Tuning a minibinder against a STAS domain protein

The starting design is a helical minibinder of 91 residues. It lays its second helix and the following loop across the target, a STAS domain-containing protein from a Planctomycetota bacterium. All structures and outcomes here are computer predictions, with no experiment to confirm them.

Target sequence: MGSALRVATAADTVYIRVEGEGTANVCPTLRAFLMRMVTAGKRAFVVDLLKCRYVDSSFMGTLLEVVTEHRRRVVIINASENVASRFELLGLVQFMPIKKGNVSIPNTISVHRLPIRSTDKRTLTEVVERAHKQLIKADKRNRERFEPLLKLLRKELEQKP

Starting binder: DDEEEEFRELARALRSYIRELRESDDDDDDDDREILDLIDMQINIISELAFNFKEIFKSIFSKLKKINPALFAKFAASRFDDLDDDDDDDD

Predicted complex (target, then binder):
């Protein structure tokens, strides 16, 4: 019912399993983890969407930042056809390839839950805005698609906390 | 904030409407499915942020009305009991 992030590392690779939904609510926690892994020198990220039934643009843009701003490799595995189509719709497959077929994370890799923490509205808004700026940089079609949302986000960020 | 709860309820209603619209059998129009995906993601984000999002609703309503005017008119009427007559009368 709820969403969960489960993570593991092996050598130079980070594994991230998303269970439930990958949406704005998980993005601050996800982003903080991704930045820690970048700082730790991890070079490859494998995002397992086998148990993920839904993604939104905030989630996809947060992953995209790792590729575009930090030049790391991100591969999407086990995405359903509906979820994969959202990556394709936003023009992201060239940045984050989607591997077809069922791919298993080795059982010898021990995953642990990354607690999703409640985040204040301003911080959540900042992370969401950042993700959508990444999407616009990746594909020009995304500007028109998300401009109404970006105007709303910018107006919210101009207000004092 | 009571205003934020009202917007969350509207967002839920819109997401339910989008689900019904996808099921109303227009399989040959992939462009409509893409537009609905984009709208659904925006509504989900707005709902999670709990924003006052009146301006984005206008954009969303315009797109939904274009896709299926008759079904949208039913949605709008059921949502707002005292709606004025709408020029969008599809048979």
């Amino acid at each position: 019912m709820g969403s969960a992030l489960r993570v593991a590392t092996a050598a130079d690779t980070v594994y991230i399993r998303v269970e439930g939904e990958g949406t704005a609510n998980v993005c601050p926690t996800l982003r903080a983890f991704l930045m820690r892994m970048v700082t730790a020198g991890k070079r490859a990220f494998v995002v397992d969407l086998l148990k993920c039934r839904y993604v939104d643009s905030s989630f996809m843009g947060t992953l995209l930042e790792v590729v575009t701003e930090h030049r790391r490799r991100v591969v999407i595995i086990n995405a359903s056809e509906n979820v994969a189509s959202r990556f394709e719709l936003l023009g992201l497959v060239q940045f984050m390839p989607i591997k077809k077929g069922n791919v298993s994370i080795p059982n010898t890799i021990s995953v642990h839950r990354l607690p999703i923490r409640s985040t204040d509205k301003r911080t959540l808004t900042e992370v969401v805005e950042r993700a959508h700026k990444q999407l616009i940089k990746a594909d020009k079609r995304n500007r028109e698609r998300f401009e109404p949302l970006l105007k709303l986000l910018r107006k919210e960020l101009e207000q004092k906390p | 904030d009571d205003e934020e709860e009202e917007f969350r309820e509207l967002a839920r209603a819109l997401r339910s409407y989008i689900r019904e619209l996808r099921e109303s059998d227009d399989d040959d129009d992939d462009d409509d499915r893409e537009i609905l995906d984009l709208i659904d993601m925006q509504i989900n984000i707005i709902s999670e942020l709990a924003f006052n999002f009146k301006e984005i609703f206008k954009s969303i309503f315009s797109k939904l009305k274009k896709i299926n005017p008759a079904l949208f008119a039913k949605f709008a009427a059921s949502r707002f009991d005292d709606l004025d007559d709408d020029d969008d009368d599809d048979d």

Edits always refer to the binder. Each round is compared with the parent, the best design so far, which stays in place unless a variant ranks better.

Problem: Binder Arg15 grazes target Tyr54. Binder Glu48 hydrogen-bonds to target Thr23 and the Ala24 and Asn25 backbone, but sits near acidic Glu21 and Asp56. What do p.Arg15Leu and p.Glu48Ala do?

Solution: The pair is predicted to be neutral. Leu15 has no stable contact, and Ala48 only brushes target Asn25 and Leu124. Relief from charge repulsion may offset the lost hydrogen bonds.

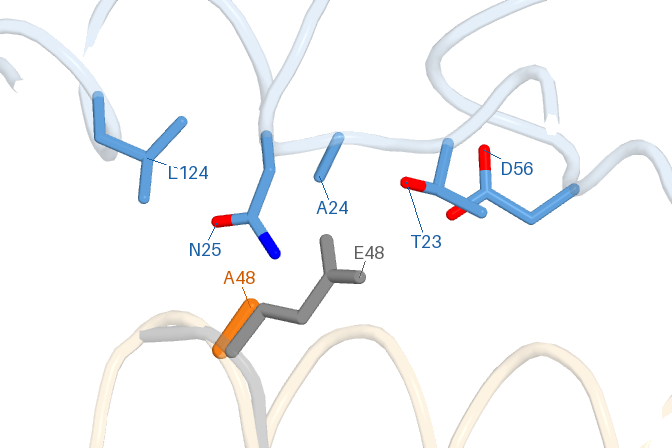
Edit p.Glu48Ala near target Thr23, Asn25 and Asp56, with the old side chain gray, the new one orange and target residues blue. Each close-up shows one of several predicted models, with close polar atoms joined by dashes; the text follows the consensus of the predictions, so the two can differ.

Problem: Binder Glu34 rests on target Leu89, and binder Gln42 hydrogen-bonds to the backbone of target Arg145. How do p.Glu34Gln and p.Gln42Leu fare?

Solution: Predicted affinity holds steady. Gln34 keeps the contact, while Leu42 trades the hydrogen bond for packing against target Leu149, apparently an even exchange.

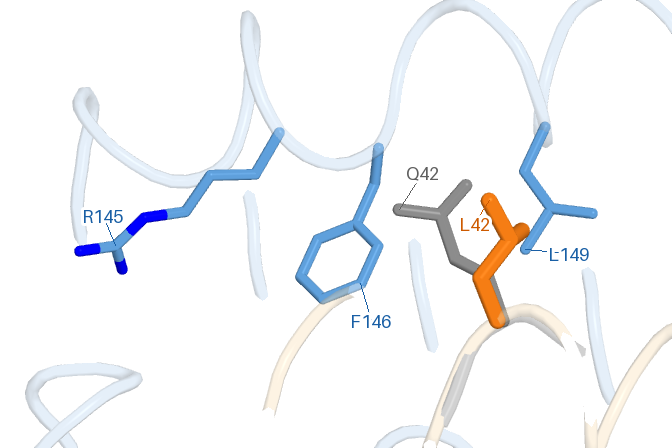
Edit p.Gln42Leu with target Arg145, Phe146 and Leu149.

Problem: Binder loop residue Phe51 lies against target Lys121, Thr125, Leu152, Leu153 and Glu156. What follows from p.Phe51Met, together with p.Glu34Tyr beside target Leu89?

Solution: The variant ranks about level with the parent. Tyr34 still meets target Leu89, and Met51 retains only Glu156, suggesting that the ring's wide reach is dispensable.

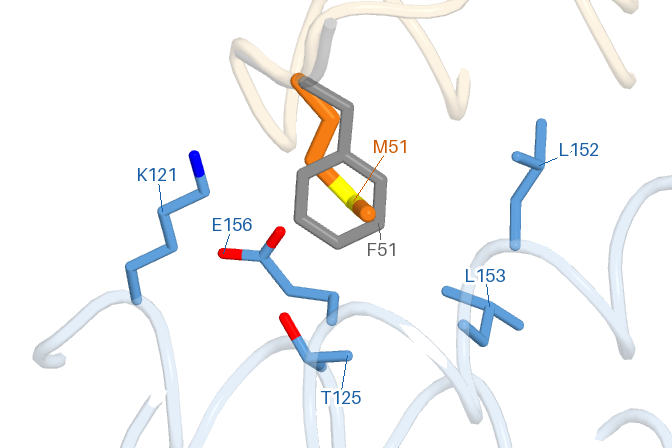
Edit p.Phe51Met with target Lys121, Leu152 and Glu156.

Problem: Binder Asp40 forms a salt bridge with target Arg86 and both touches and hydrogen-bonds to Tyr54. Binder Phe53 skims target Leu152. What comes of p.Asp40Ser and p.Phe53Met?

Solution: Computed binding goes down. Met53 settles against target Leu152, but Ser40 hardly reaches either partner. Losing the carboxylate that engaged both is the likelier cause.

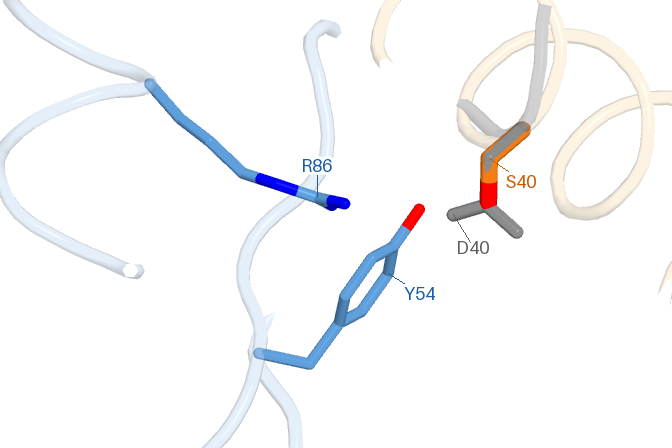
Edit p.Asp40Ser with target Tyr54 and Arg86.

Problem: Binder Asn44 shares target Tyr54 with Asp40 and hydrogen-bonds to target Asp56, while binder Phe51 covers the patch around target Leu152. How does the interface respond to p.Asp40Tyr, p.Asn44Ile and p.Phe51Asn?

Solution: The modelled interface deteriorates. Tyr40 touches target Tyr54 without the salt bridge, and neither Ile44 nor Asn51 finds a lasting partner. Lost polar pairing and lost nonpolar packing may both contribute.

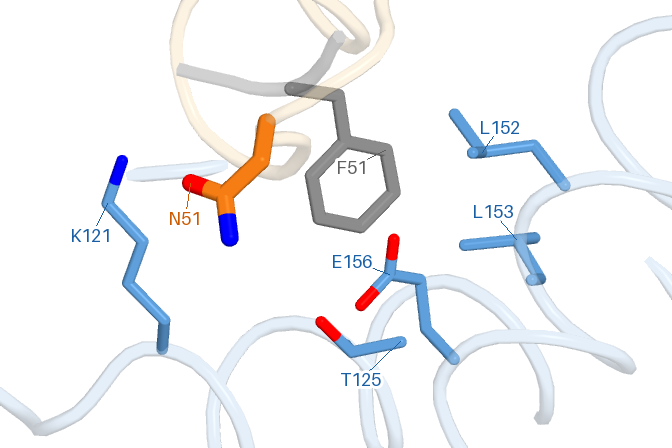
Edit p.Phe51Asn with target Lys121, Leu152 and Leu153.

Problem: Binder Ile45 sits against target Asp56 and Leu149, while binder Glu55 has no regular partner. What happens with p.Ile45Val and p.Glu55Asp?

Solution: Computed binding is essentially unchanged. Val45 keeps target Asp56 and meets His132 instead of Leu149, and Asp55 stays free. A smaller branched side chain seems to fit position 45 adequately.

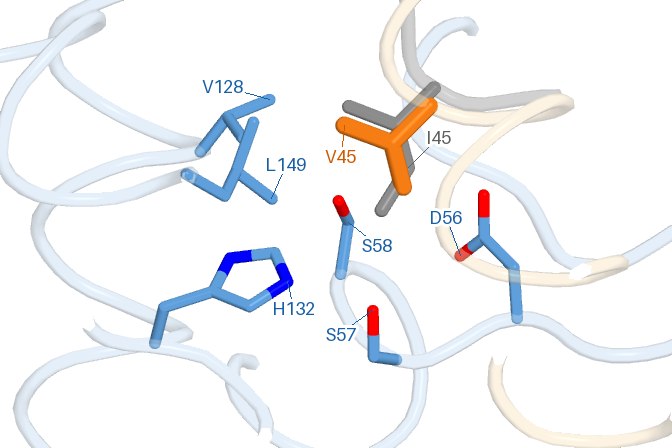
Edit p.Ile45Val with target Asp56, His132 and Leu149.

Problem: Binder Leu38 nestles among target Leu89, Arg145 and Phe146. What results from p.Leu38Ala, with p.Asn44Ile beside target Tyr54 and Asp56 and p.Phe53Tyr near target Leu152?

Solution: Predicted affinity falls sharply, and no reliable binding position emerges. Alanine could leave a hydrophobic gap, and isoleucine cannot make asparagine's hydrogen bond, but the effects cannot be separated.

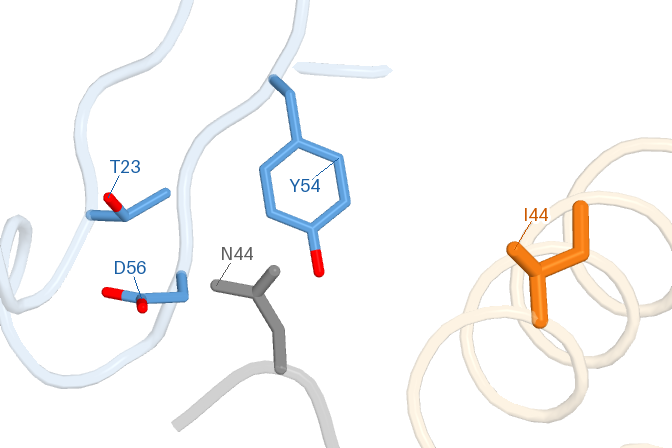
Edit p.Asn44Ile, overlaid on the parent's pose, with target Thr23, Tyr54 and Asp56.

Problem: Binder Asp37 pairs with the charge of target Arg86, and binder Asn52 lightly touches target Leu152. Where do p.Asp37Tyr and p.Asn52Asp lead?

Solution: This variant ranks worse. Tyr37 hydrogen-bonds to target Asn82 and leans on Arg86 and Leu89, while Asp52 makes no stable contact. The new contacts may not repay the lost salt bridge.

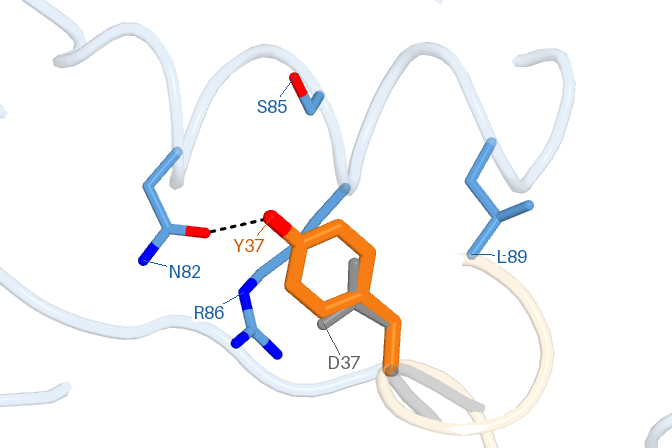
Edit p.Asp37Tyr with target Asn82, Arg86 and Leu89.

Problem: Binder Asp37, Gln42 and Phe51 meet target Arg86, Arg145 and the Leu152 patch, respectively. What is the effect of p.Asp37Tyr, p.Gln42Trp and p.Phe51Arg?

Solution: The combination is predicted to be strongly deleterious, and the binder's placement becomes uncertain. Besides the missing salt bridge, tryptophan may crowd the interface, and arginine would bring positive charge toward leucines and a lysine.

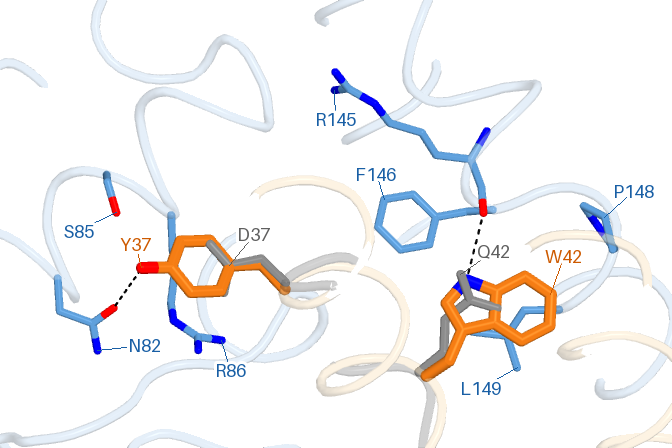
Edits p.Gln42Trp and p.Asp37Tyr with target Arg86, Arg145 and Phe146.

Problem: Binder Gln42 bonds to the backbone of target Arg145, Phe51 spans target Lys121 to Glu156, and Arg79 has no steady partner. How do p.Gln42Ile, p.Phe51Leu and p.Arg79Leu fare?

Solution: Predicted affinity rises, and this variant becomes the parent. Ile42 packs against target Phe146, Leu51 touches Glu156, and Leu79 remains unengaged. Binder Ile46 and Leu49 gain contacts with target Leu152 and Thr125, respectively. Snugger nonpolar packing is plausible, though no single edit can take the credit.

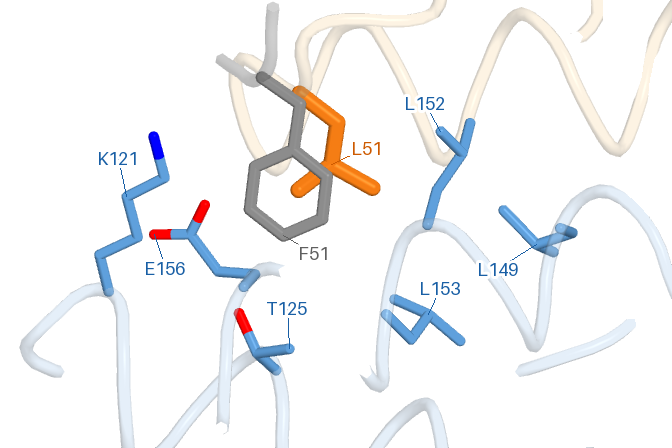
Edit p.Phe51Leu with target Lys121, Leu152 and Glu156.

Problem: Binder Glu34 touches target Leu89, and the new Ile42 touches Phe146. Binder Leu49 lies on target Leu124, Thr125 and Val128, its backbone bonded to Lys121. What do p.Glu34Asp, p.Ile42Met and p.Leu49Asn bring?

Solution: The result ranks worse than the parent. Asp34 and Met42 preserve their contacts, with Met42 adding target Leu149, but Asn49 holds only Leu124. A polar amide probably suits this largely nonpolar patch poorly.

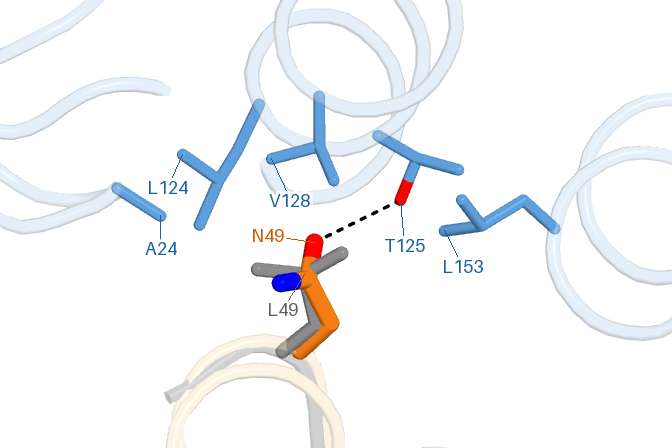
Edit p.Leu49Asn with target Leu124, Thr125 and Val128.

Problem: Binder Asp40 engages target Tyr54 and Arg86, Met41 fits against target Asp56, Ser57 and Arg86, and Ile46 touches target Leu152. What follows from p.Asp40Ile, p.Met41Glu and p.Ile46Glu?

Solution: Computed binding goes down steeply, leaving no trustworthy pose. The edits remove a salt bridge and put acids at packing positions, including beside target Asp56, and any of these could be costly.

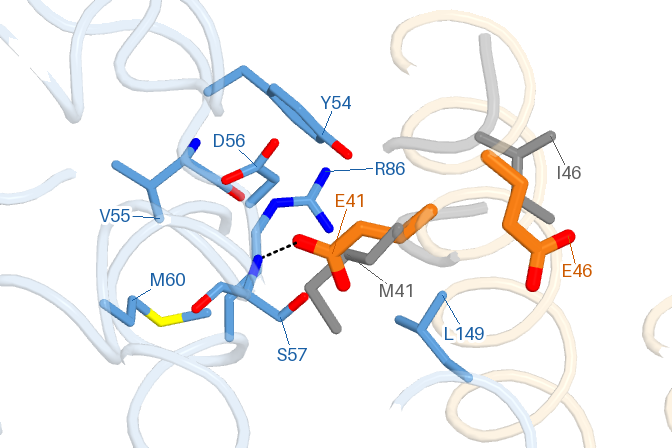
Edits p.Met41Glu and p.Ile46Glu with target Asp56, Arg86 and Leu149.

Problem: Target Lys121 forms a salt bridge with binder Glu4 and hydrogen bonds with the backbone of binder Leu49 and Ala50. Leu49 also covers target Leu124, Thr125 and Val128. What about p.Glu4Tyr, p.Leu49Ile and p.Ala50Glu?

Solution: The set is predicted to be neutral. Tyr4 only grazes target Lys121, Ile49 packs against Lys121, Leu124 and Val128, and Glu50 keeps the backbone bond. Isoleucine seems an adequate substitute, and the Glu4 salt bridge appears expendable here.

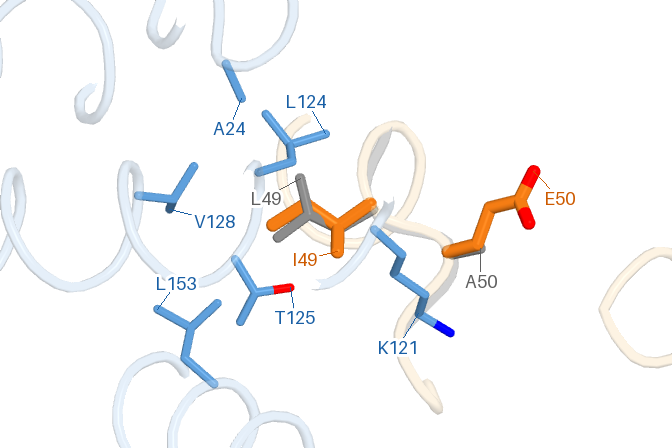
Edits p.Leu49Ile and p.Ala50Glu with target Lys121, Leu124 and Val128.

Problem: Binder Glu34 meets target Leu89, Met41 sits between target Asp56 and Arg86, and Glu48 bonds to the target's Thr23 to Asn25 stretch. What comes of p.Glu34Asp, p.Met41Ala and p.Glu48Asn?

Solution: The variant ranks far worse, with no dependable binding position. Since positions 34 and 48 have tolerated other substitutions, suspicion falls on the space left by shrinking Met41, although that edit is not isolated.

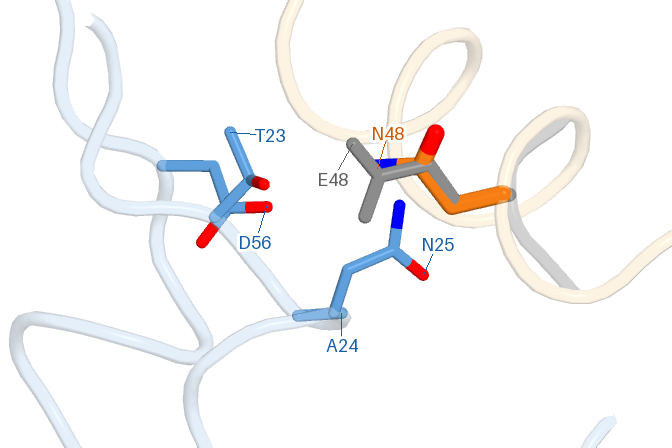
Edit p.Glu48Asn with target Thr23, Ala24, Asn25 and Asp56.

Problem: Binder Tyr17, in the first helix, has no consistent target contact, and loop residue Asn52 just brushes target Leu152. What do p.Tyr17Phe and p.Asn52Phe do?

Solution: The modelled interface improves, making this the new parent. Neither phenylalanine steadily touches the target. Binder Phe53 now packs against target Leu152, while Ile46 loses that contact and binder Glu55 loses a salt bridge to target Lys155. These contacts do not clearly explain the gain, which may reflect the binder's own packing.

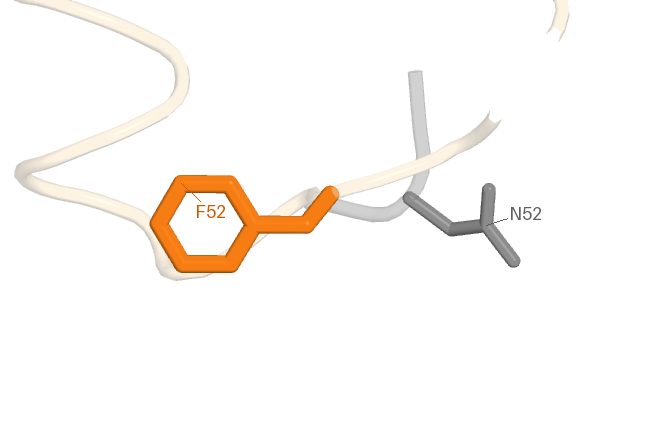
Edit p.Asn52Phe, with no target residue close enough to be drawn.

Problem: Binder loop residue Asp25 has no regular target partner, and the backbone of binder Ala50 hydrogen-bonds to target Lys121. How do p.Asp25Val and p.Ala50Gly fare?

Solution: Predicted affinity falls a long way, and the binder can no longer be placed with confidence. Glycine may loosen the contact loop, or valine may disturb the fold, but neither explanation is established.

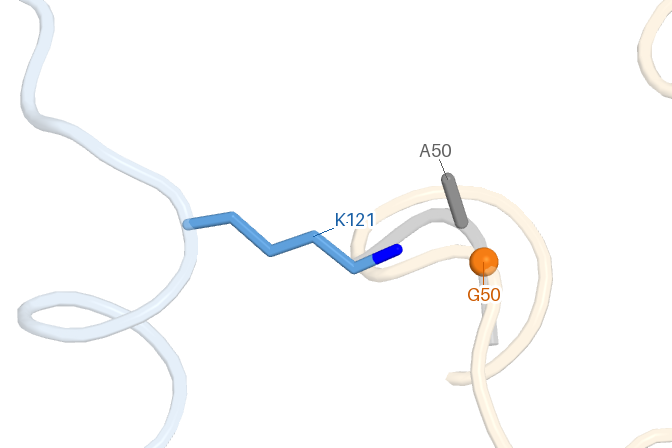
Edit p.Ala50Gly, overlaid on the parent's pose, with target Lys121.

The best design overall carries p.Tyr17Phe, p.Gln42Ile, p.Phe51Leu, p.Asn52Phe and p.Arg79Leu. It ranks far better than the start, and its interface is predicted with confidence.

Final binder: DDEEEEFRELARALRSFIRELRESDDDDDDDDREILDLIDMIINIISELALFFKEIFKSIFSKLKKINPALFAKFAASLFDDLDDDDDDDD

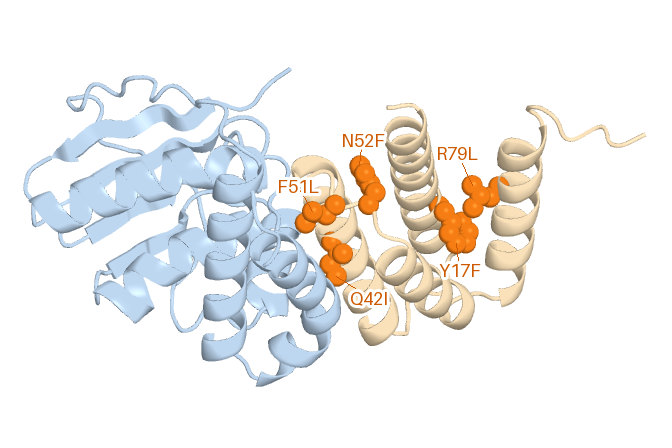
The whole final complex, with the target pale blue, the binder pale orange and side chains that differ from the start as orange spheres.

With the caution that every round combines edits, the predictions favor a second helix with a polar cluster beside a nonpolar strip. The cluster calls for acids at binder positions 37 and 40, facing target Arg86, and for Asn44 beside target Tyr54 and Asp56. The strip calls for medium-sized hydrophobic side chains: binder Leu38 and Ile42 against target Phe146, Met41 by target Ser57, isoleucine or valine at 45, and leucine or isoleucine at 49 against target Leu124 and Val128.

In the loop, the predictions favor a nonpolar residue such as leucine at binder position 51 and, tentatively, phenylalanine at 52. Positions 4, 34 and 48 allow some variation. The changes to avoid, judging by the lower-ranked variants, are removing the acids at 37 or 40, placing isoleucine at 44, shrinking 38 or 41, and putting polar or charged side chains at 41, 46, 49 or 51, along with tryptophan at 42 and possibly glycine at 50.